# Nanobody variants against a PilZ domain-containing protein

The target was a PilZ domain-containing protein from Alphaproteobacteria.

Target sequence: MTNNRTFVRIQTGGRISTTGKIFADSRSPTIDCTVIDLSARGACLDVHGTVEIPKRFTFLHGGLKKSCRILWQKGRRIGVSF

Starting nanobody, numbered sequentially along the chain: EVKLVESGGGLVQPGGSLRLSCAASGFTFSGYVDGWYRQTPGKQRDLVADILNDGQTEYGDSVKGRFTISRDNTKNTVYLQMNSLKPEDTAVYYCARLGFEGEDFREYWGQGTQVTVSS

Folding the sequences together gives this model.
């Protein structure tokens, strides 16, 4: 028997919809990103710039930190699990 | 269509072992993590262990060194080997696959299997 769960996208009413930062290590500048999809256990992020993103990193969003692991990467888009 | 089927729960004495299995079918994910979570009444589901599709693993602090997650890709099955079981490990154990269909994050959960550690 299979359980399914519908995700909920973040919607903002005309404010900066979602911005975040990727902290890869303490010696590198943070990397800006846009939150494309966000749930309790994962996110799709659009990474700004041409920098390499490590497999594990810290995602800074809404004043909170989340440890992330990349599940897939395609171009500037990455899917992560928390 | 998509399906997660857990098995292997049961009653065991402290210090004993159990092996949980979770067979997955019907998934078309572009990237995912499989894992085991556990829940006792009145509490949130806690991560026990998970394994990415590239084989990297993570464990909850209370089970490190005692539990081992593994995956057989030819059977599309994830295992949790639980050794040195304690009464505190008593819970319903849920298999989960968390991942993406395109850019959309999805969660699929099994029905749960009871593990009871009692003398």
């Amino acid at each position: 028997m299979t359980n399914n769960r519908t995700f909920v996208r973040i919607q903002t009413g005309g404010r900066i919809s979602t911005t975040g930062k990727i902290f890869a290590d303490s010696r590198s500048p943070t990397i800006d990103c846009t939150v494309i999809d966000l749930s309790a256990r994962g996110a799709c992020l659009d990474v700004h710039g041409t920098v390499e993103i490590p497999k594990r990193f810290t995602f800074l969003h809404g004043g909170l930190k989340k440890s992330c692991r990349i599940l897939w990467q395609k171009g500037r888009r990455i899917g992560v699990s928390f | 269509e998509v399906k997660l089927v857990e098995s292997g729960g049961g009653l065991v004495q402290p210090g004993g072992s159990l092996r949980l299995s979770c067979a997955a079918s019907g998934f078309t994910f572009s990237g995912y993590v499989d894992g085991w979570y556990r829940q006792t009444p009145g509490k949130q589901r806690d991560l026990v262990a998970d394994i990415l599709n590239d084989g990297q693993t993570e464990y909850g602090d209370s089970v490190k060194g005692r539990f081992t997650i593994s995956r057989d890709n030819t059977k599309n099955t994830v295992y949790l080997q639980m050794n040195s079981l304690k009464p505190e490990d008593t819970a319903v154990y849920y298999c989960a696959r968390l991942g993406f269909e395109g850019e959309d994050f999805r969660e699929y959960w099994g029905q749960g299997t009871q593990v009871t550690v009692s003398s």

All structures and binding effects described here were predicted by computation, and none was measured.

Variant 1. G31W, in the binder's CDR1, was disfavored by the calculation. The glycine had only grazed target L71 and W72, and the tryptophan variant could not be placed reliably on the target. Although an indole ring could suit such hydrophobic neighbors, the position may have lacked room for it or needed glycine's flexible backbone.

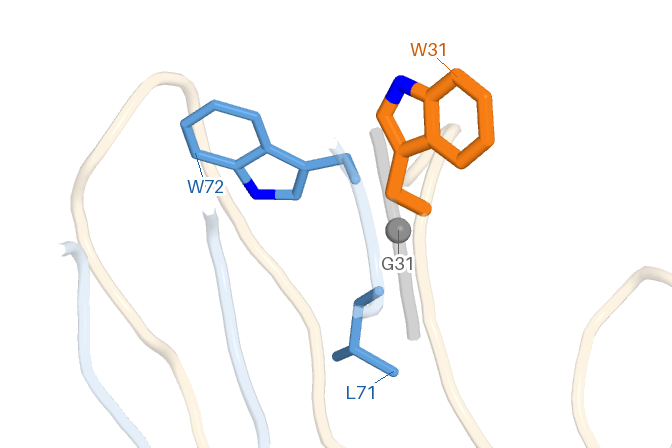
G31W beside target L71 and W72, with the old side chain in gray, the new one in orange and target residues in blue. In every panel, a dashed line is a polar contact in that particular model; a bond that most other predictions lack is treated as absent in the text.

Variant 2. The calculation disfavored F100Y in CDR3. The phenylalanine had nestled against target A43, C44, L71, W72, G79 and V80, a largely nonpolar patch on the strands. No dependable pose emerged with tyrosine. Burying a hydroxyl without a hydrogen-bond partner is costly, which may explain the result.

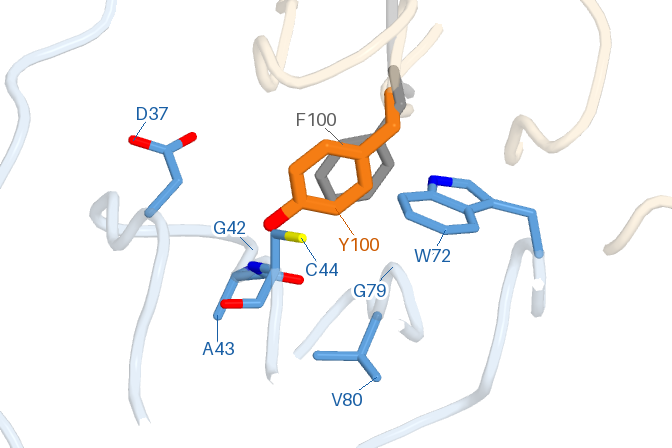
F100Y laid onto the parent's pose, with target residues including A43, C44, W72 and V80.

Variant 3. E58I, in CDR2, was disfavored. The glutamate had formed salt bridges with target R56 and R69. The variant's binding geometry was uncertain, but isoleucine cannot pair with arginine through charge, so the edit probably left this basic patch less well compensated.

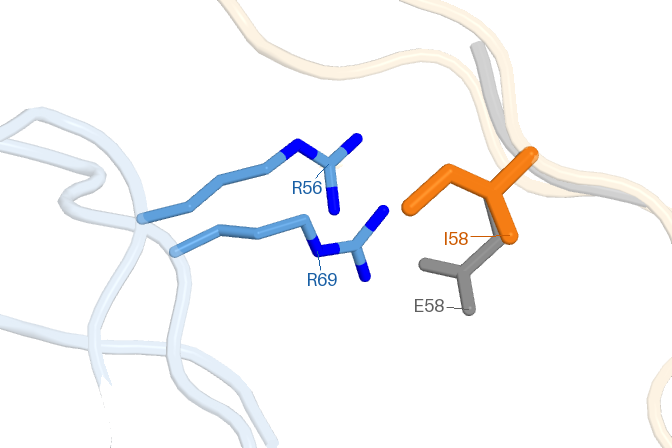
E58I superimposed on the parent's pose, near target R56 and R69.

Variant 4. Reversing a CDR3 charge with E103R was disfavored. The glutamate had rested against target C44 and W72 while forming a salt bridge with R77. The arginine variant had no trustworthy placement, and it plausibly turned that attraction into repulsion.

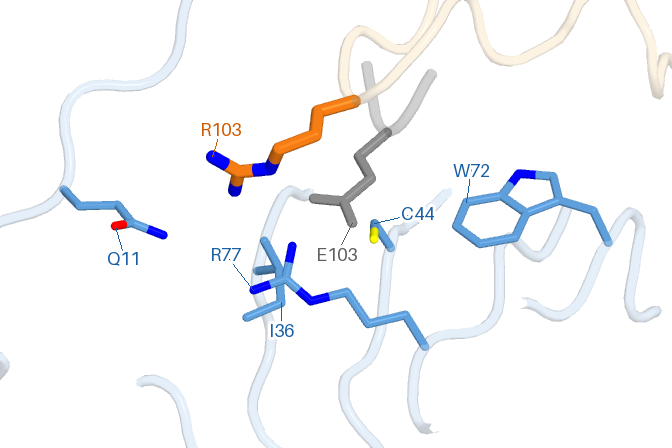
E103R with target Q11, I36, C44, W72 and R77.

Variant 5. G31N, in CDR1, was disfavored relative to the parent sequence. Glycine's faint contact with target L71 and W72 gave way to an uncertain pose. Since both a modest polar side chain and a large aromatic one lost to glycine, the loop may have preferred no side chain here.

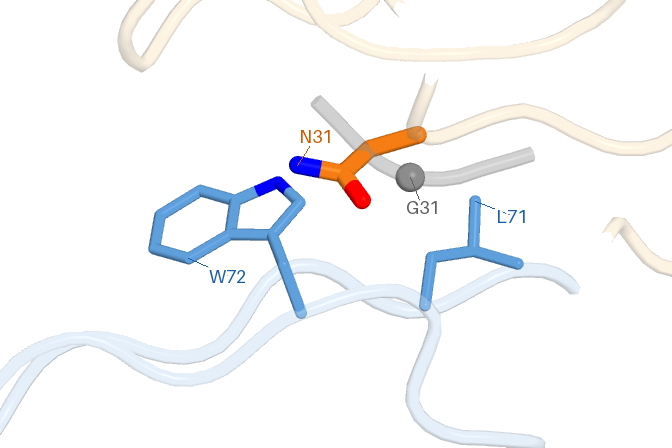
G31N next to target L71 and W72.

Variant 6. The calculation disfavored D54E in CDR2. The aspartate had made a salt bridge with K55 in a target loop, and the glutamate's contacts could not be established. Because the charge was unchanged, the longer, more flexible side chain may have been a poorer geometric match.

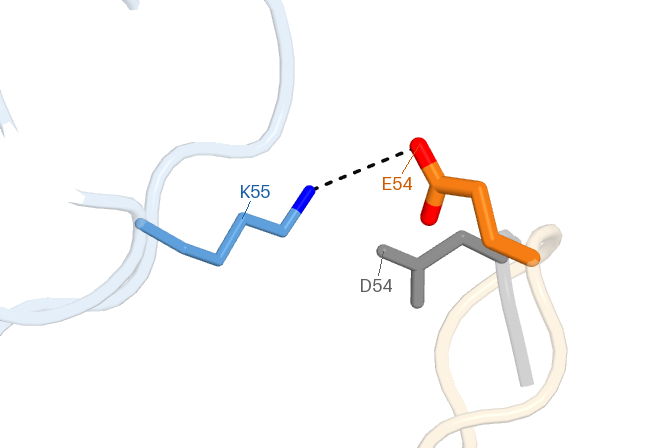
D54E and target K55.

Variant 7. F105H, in CDR3, was disfavored. The phenylalanine had lain against target R41 and G42, with a backbone hydrogen bond to D37. The histidine variant yielded no convincing complex. A backbone bond need not depend on the side chain, so the smaller, more polar ring was the likelier cause.

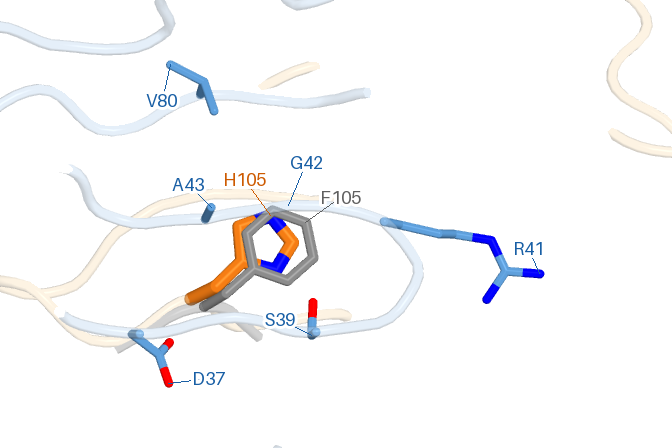
F105H overlaid on the parent's pose, with target residues including D37, S39, R41 and G42.

Variant 8. Enlarging a CDR1 side chain with V33F was disfavored by the calculation. The valine had been in marginal contact with target R69, L71 and S81, and the variant's position on the target was unresolved. Light contact does not guarantee spare room, and the ring may have crowded its neighbors.

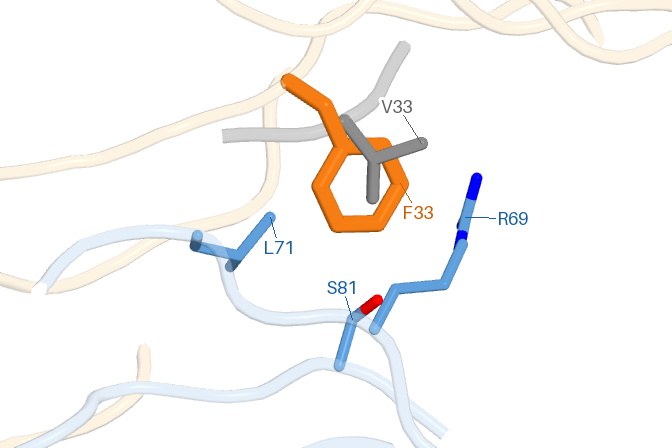
V33F near target R69, L71 and S81.

Variant 9. D50G, in CDR2, was disfavored, leaving the starting design as the parent sequence. The aspartate had formed a salt bridge with target R69, which glycine cannot do. No reliable pose was obtained, but the missing charge pair offered a simple possible explanation.

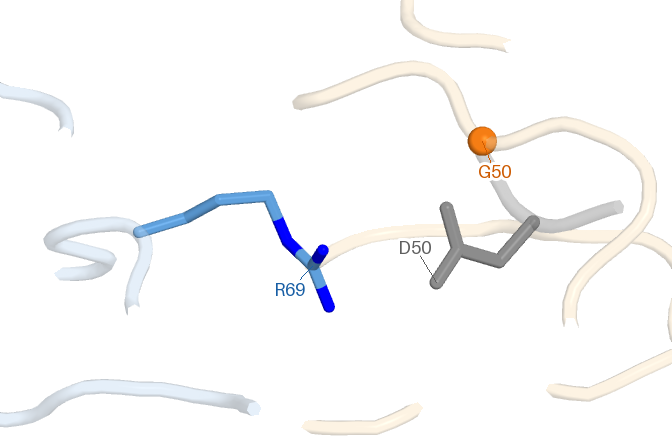
D50G and target R69.

Variant 10. The calculation favored E58D in CDR2, and this variant became the parent sequence. Glutamate had bridged to target R56 and R69, whereas aspartate kept only the bridge to R56 in this model. Binder E107 also lost its salt bridge with target R5, so the contacts did not explain the gain. Taken with E58I, the result suggested that the position suited an acid, preferably a short one.

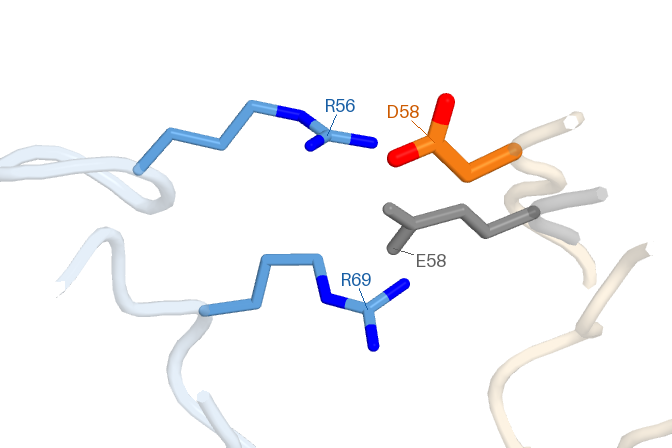
E58D beside target R56 and R69.

Variant 11. F105Y, in CDR3, was strongly disfavored against the new parent sequence. The phenylalanine had contacted target R41 and G42 and made backbone hydrogen bonds to R9 and D37. The tyrosine variant could not be positioned with confidence. Like histidine, tyrosine makes the ring more polar, which this site seemed to tolerate poorly.

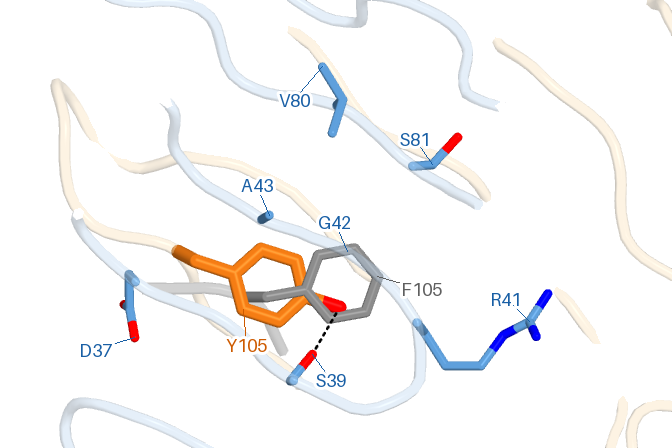
F105Y among target residues including D37, S39, R41, G42 and S81.

Variant 12. Q56D, in CDR2, was favored and joined E58D in the parent sequence. The glutamine had leaned against target K55, while the aspartate formed salt bridges with target R56 and R69. Replacing a neutral amide with a carboxylate probably improved the loop's match to this positively charged surface.

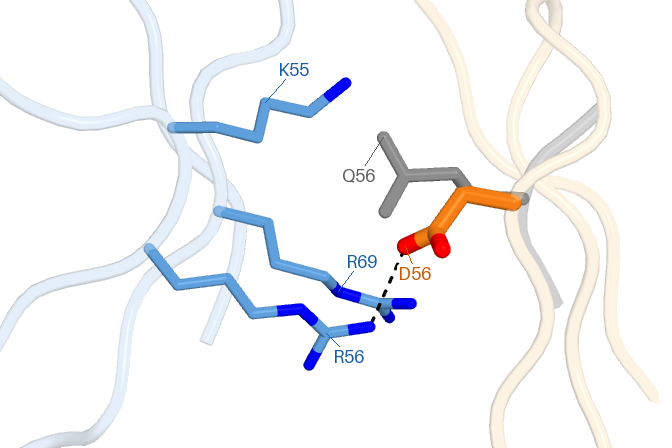
Binder edit Q56D with target K55, R56 and R69.

Variant 13. Trimming the same binder residue with D56A was disfavored, so the aspartate stayed. The salt bridges with target R56 and R69 disappeared, and alanine merely brushed R56. Aspartate had now outranked both glutamine and alanine, supporting the inference that its charge mattered.

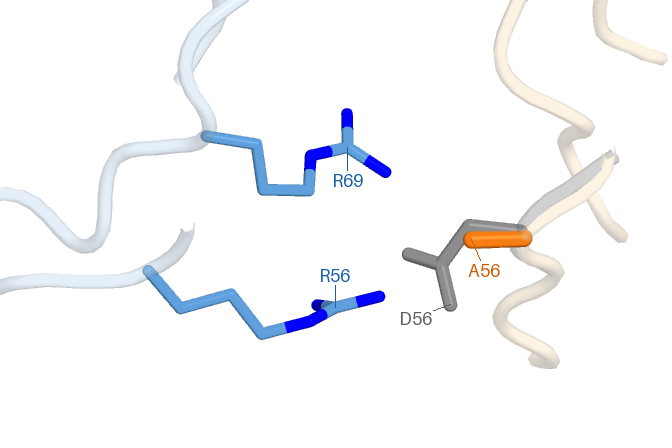
Binder edit D56A with target R56 and R69.

Variant 14. The CDR3 edit F100Y, now made alongside Q56D and E58D, was strongly disfavored. Phenylalanine had fitted against target A43, C44, L71, W72 and G79, and tyrosine again gave no credible pose. The changes in CDR2 apparently did nothing to make this nonpolar patch accept a hydroxyl.

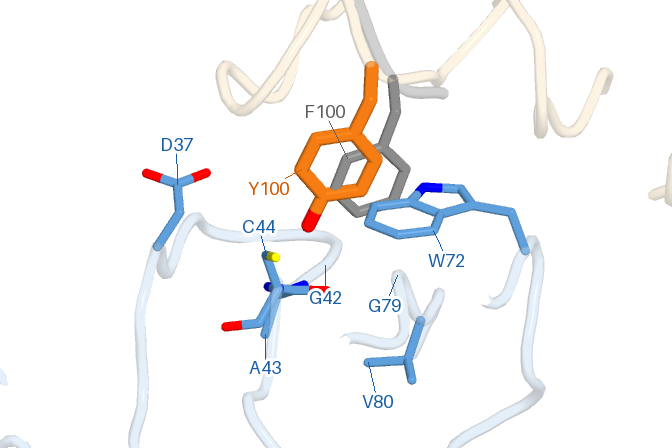
F100Y with target residues including A43, C44, W72 and G79.

Variant 15. The calculation favored D104K, a charge reversal in CDR3, and the edit was carried forward. In the parent sequence, the aspartate had sat close to the like charge of target D37. Lysine formed a salt bridge with that residue, probably exchanging repulsion for attraction. The contrast with E103R suggested that each charge had to suit its own neighbors, even at adjacent binder positions.

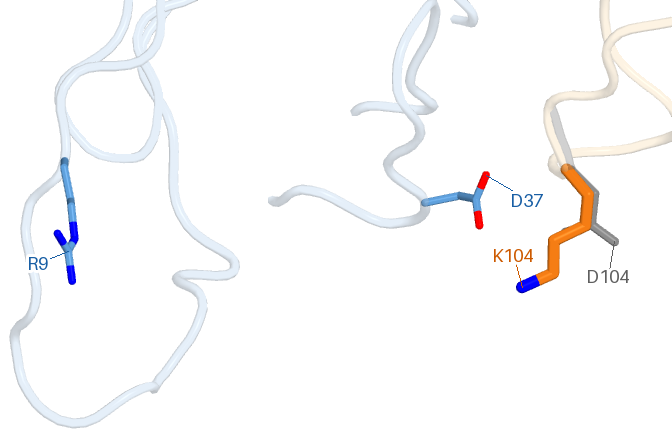
D104K near target R9 and D37.

Variant 16. L52I, in CDR2, was neither favored nor disfavored, and the parent sequence kept its leucine. Leucine had touched target R69 and L71, whereas isoleucine touched K55 and L71. Retaining the hydrophobic contact while trading one long basic neighbor for another may have been a roughly even exchange.

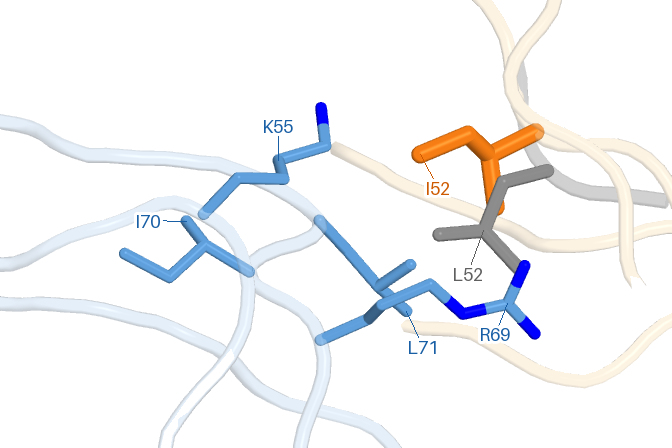
L52I with target K55, R69, I70 and L71.

Variant 17. Y32V, in CDR1, left the prediction essentially unchanged and was not retained. Tyrosine had only skimmed target L71. The new valine made no persistent target contact, although neighboring binder V33 settled against L71. The aromatic ring seemed to contribute little, or the neighbor's contact made up for it.

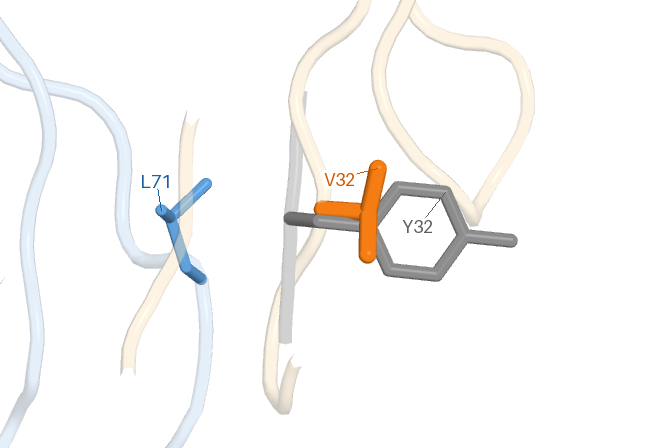
Y32V and target L71.

The best design overall carried Q56D, E58D and D104K. The calculation strongly favored it over the starting nanobody, and its interface was predicted with moderate confidence.

Final sequence: EVKLVESGGGLVQPGGSLRLSCAASGFTFSGYVDGWYRQTPGKQRDLVADILNDGDTDYGDSVKGRFTISRDNTKNTVYLQMNSLKPEDTAVYYCARLGFEGEKFREYWGQGTQVTVSS

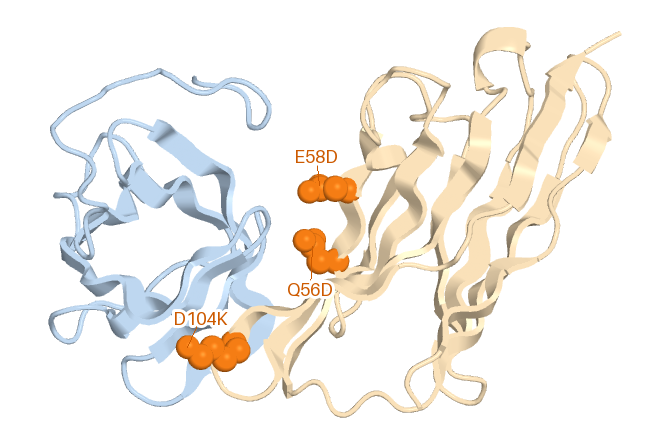
The whole final complex, with the target in pale blue, the binder in pale orange and the side chains that differ from the start as orange spheres.

Against the target's basic patch, the predictions favored an acidic CDR2. In the final model, binder D50 paired with target R69, binder D54 with target K55, and binder D56 and D58 each with target R56 and R69. Aspartate was preferred to glutamate at binder positions 54 and 58, while position 52 accepted leucine or isoleucine against target L71.

In CDR3, the predictions favored nonpolar rings and locally matched charges. Binder F100 covered the target patch around A43, C44, L71 and W72, and binder F105 lay against target S39, R41, G42 and S81. Position 103 suited an acid facing target R77, and position 104 a lysine facing target D37. Binder L98, E107 and framework W109 gathered around target R41, though no edit tested them.

The changes to avoid in the binder, according to the predictions, were more polar rings at 100 or 105, removal of the acids at 50, 56 or 58, a positive charge at 103, and added bulk at 31 or 33.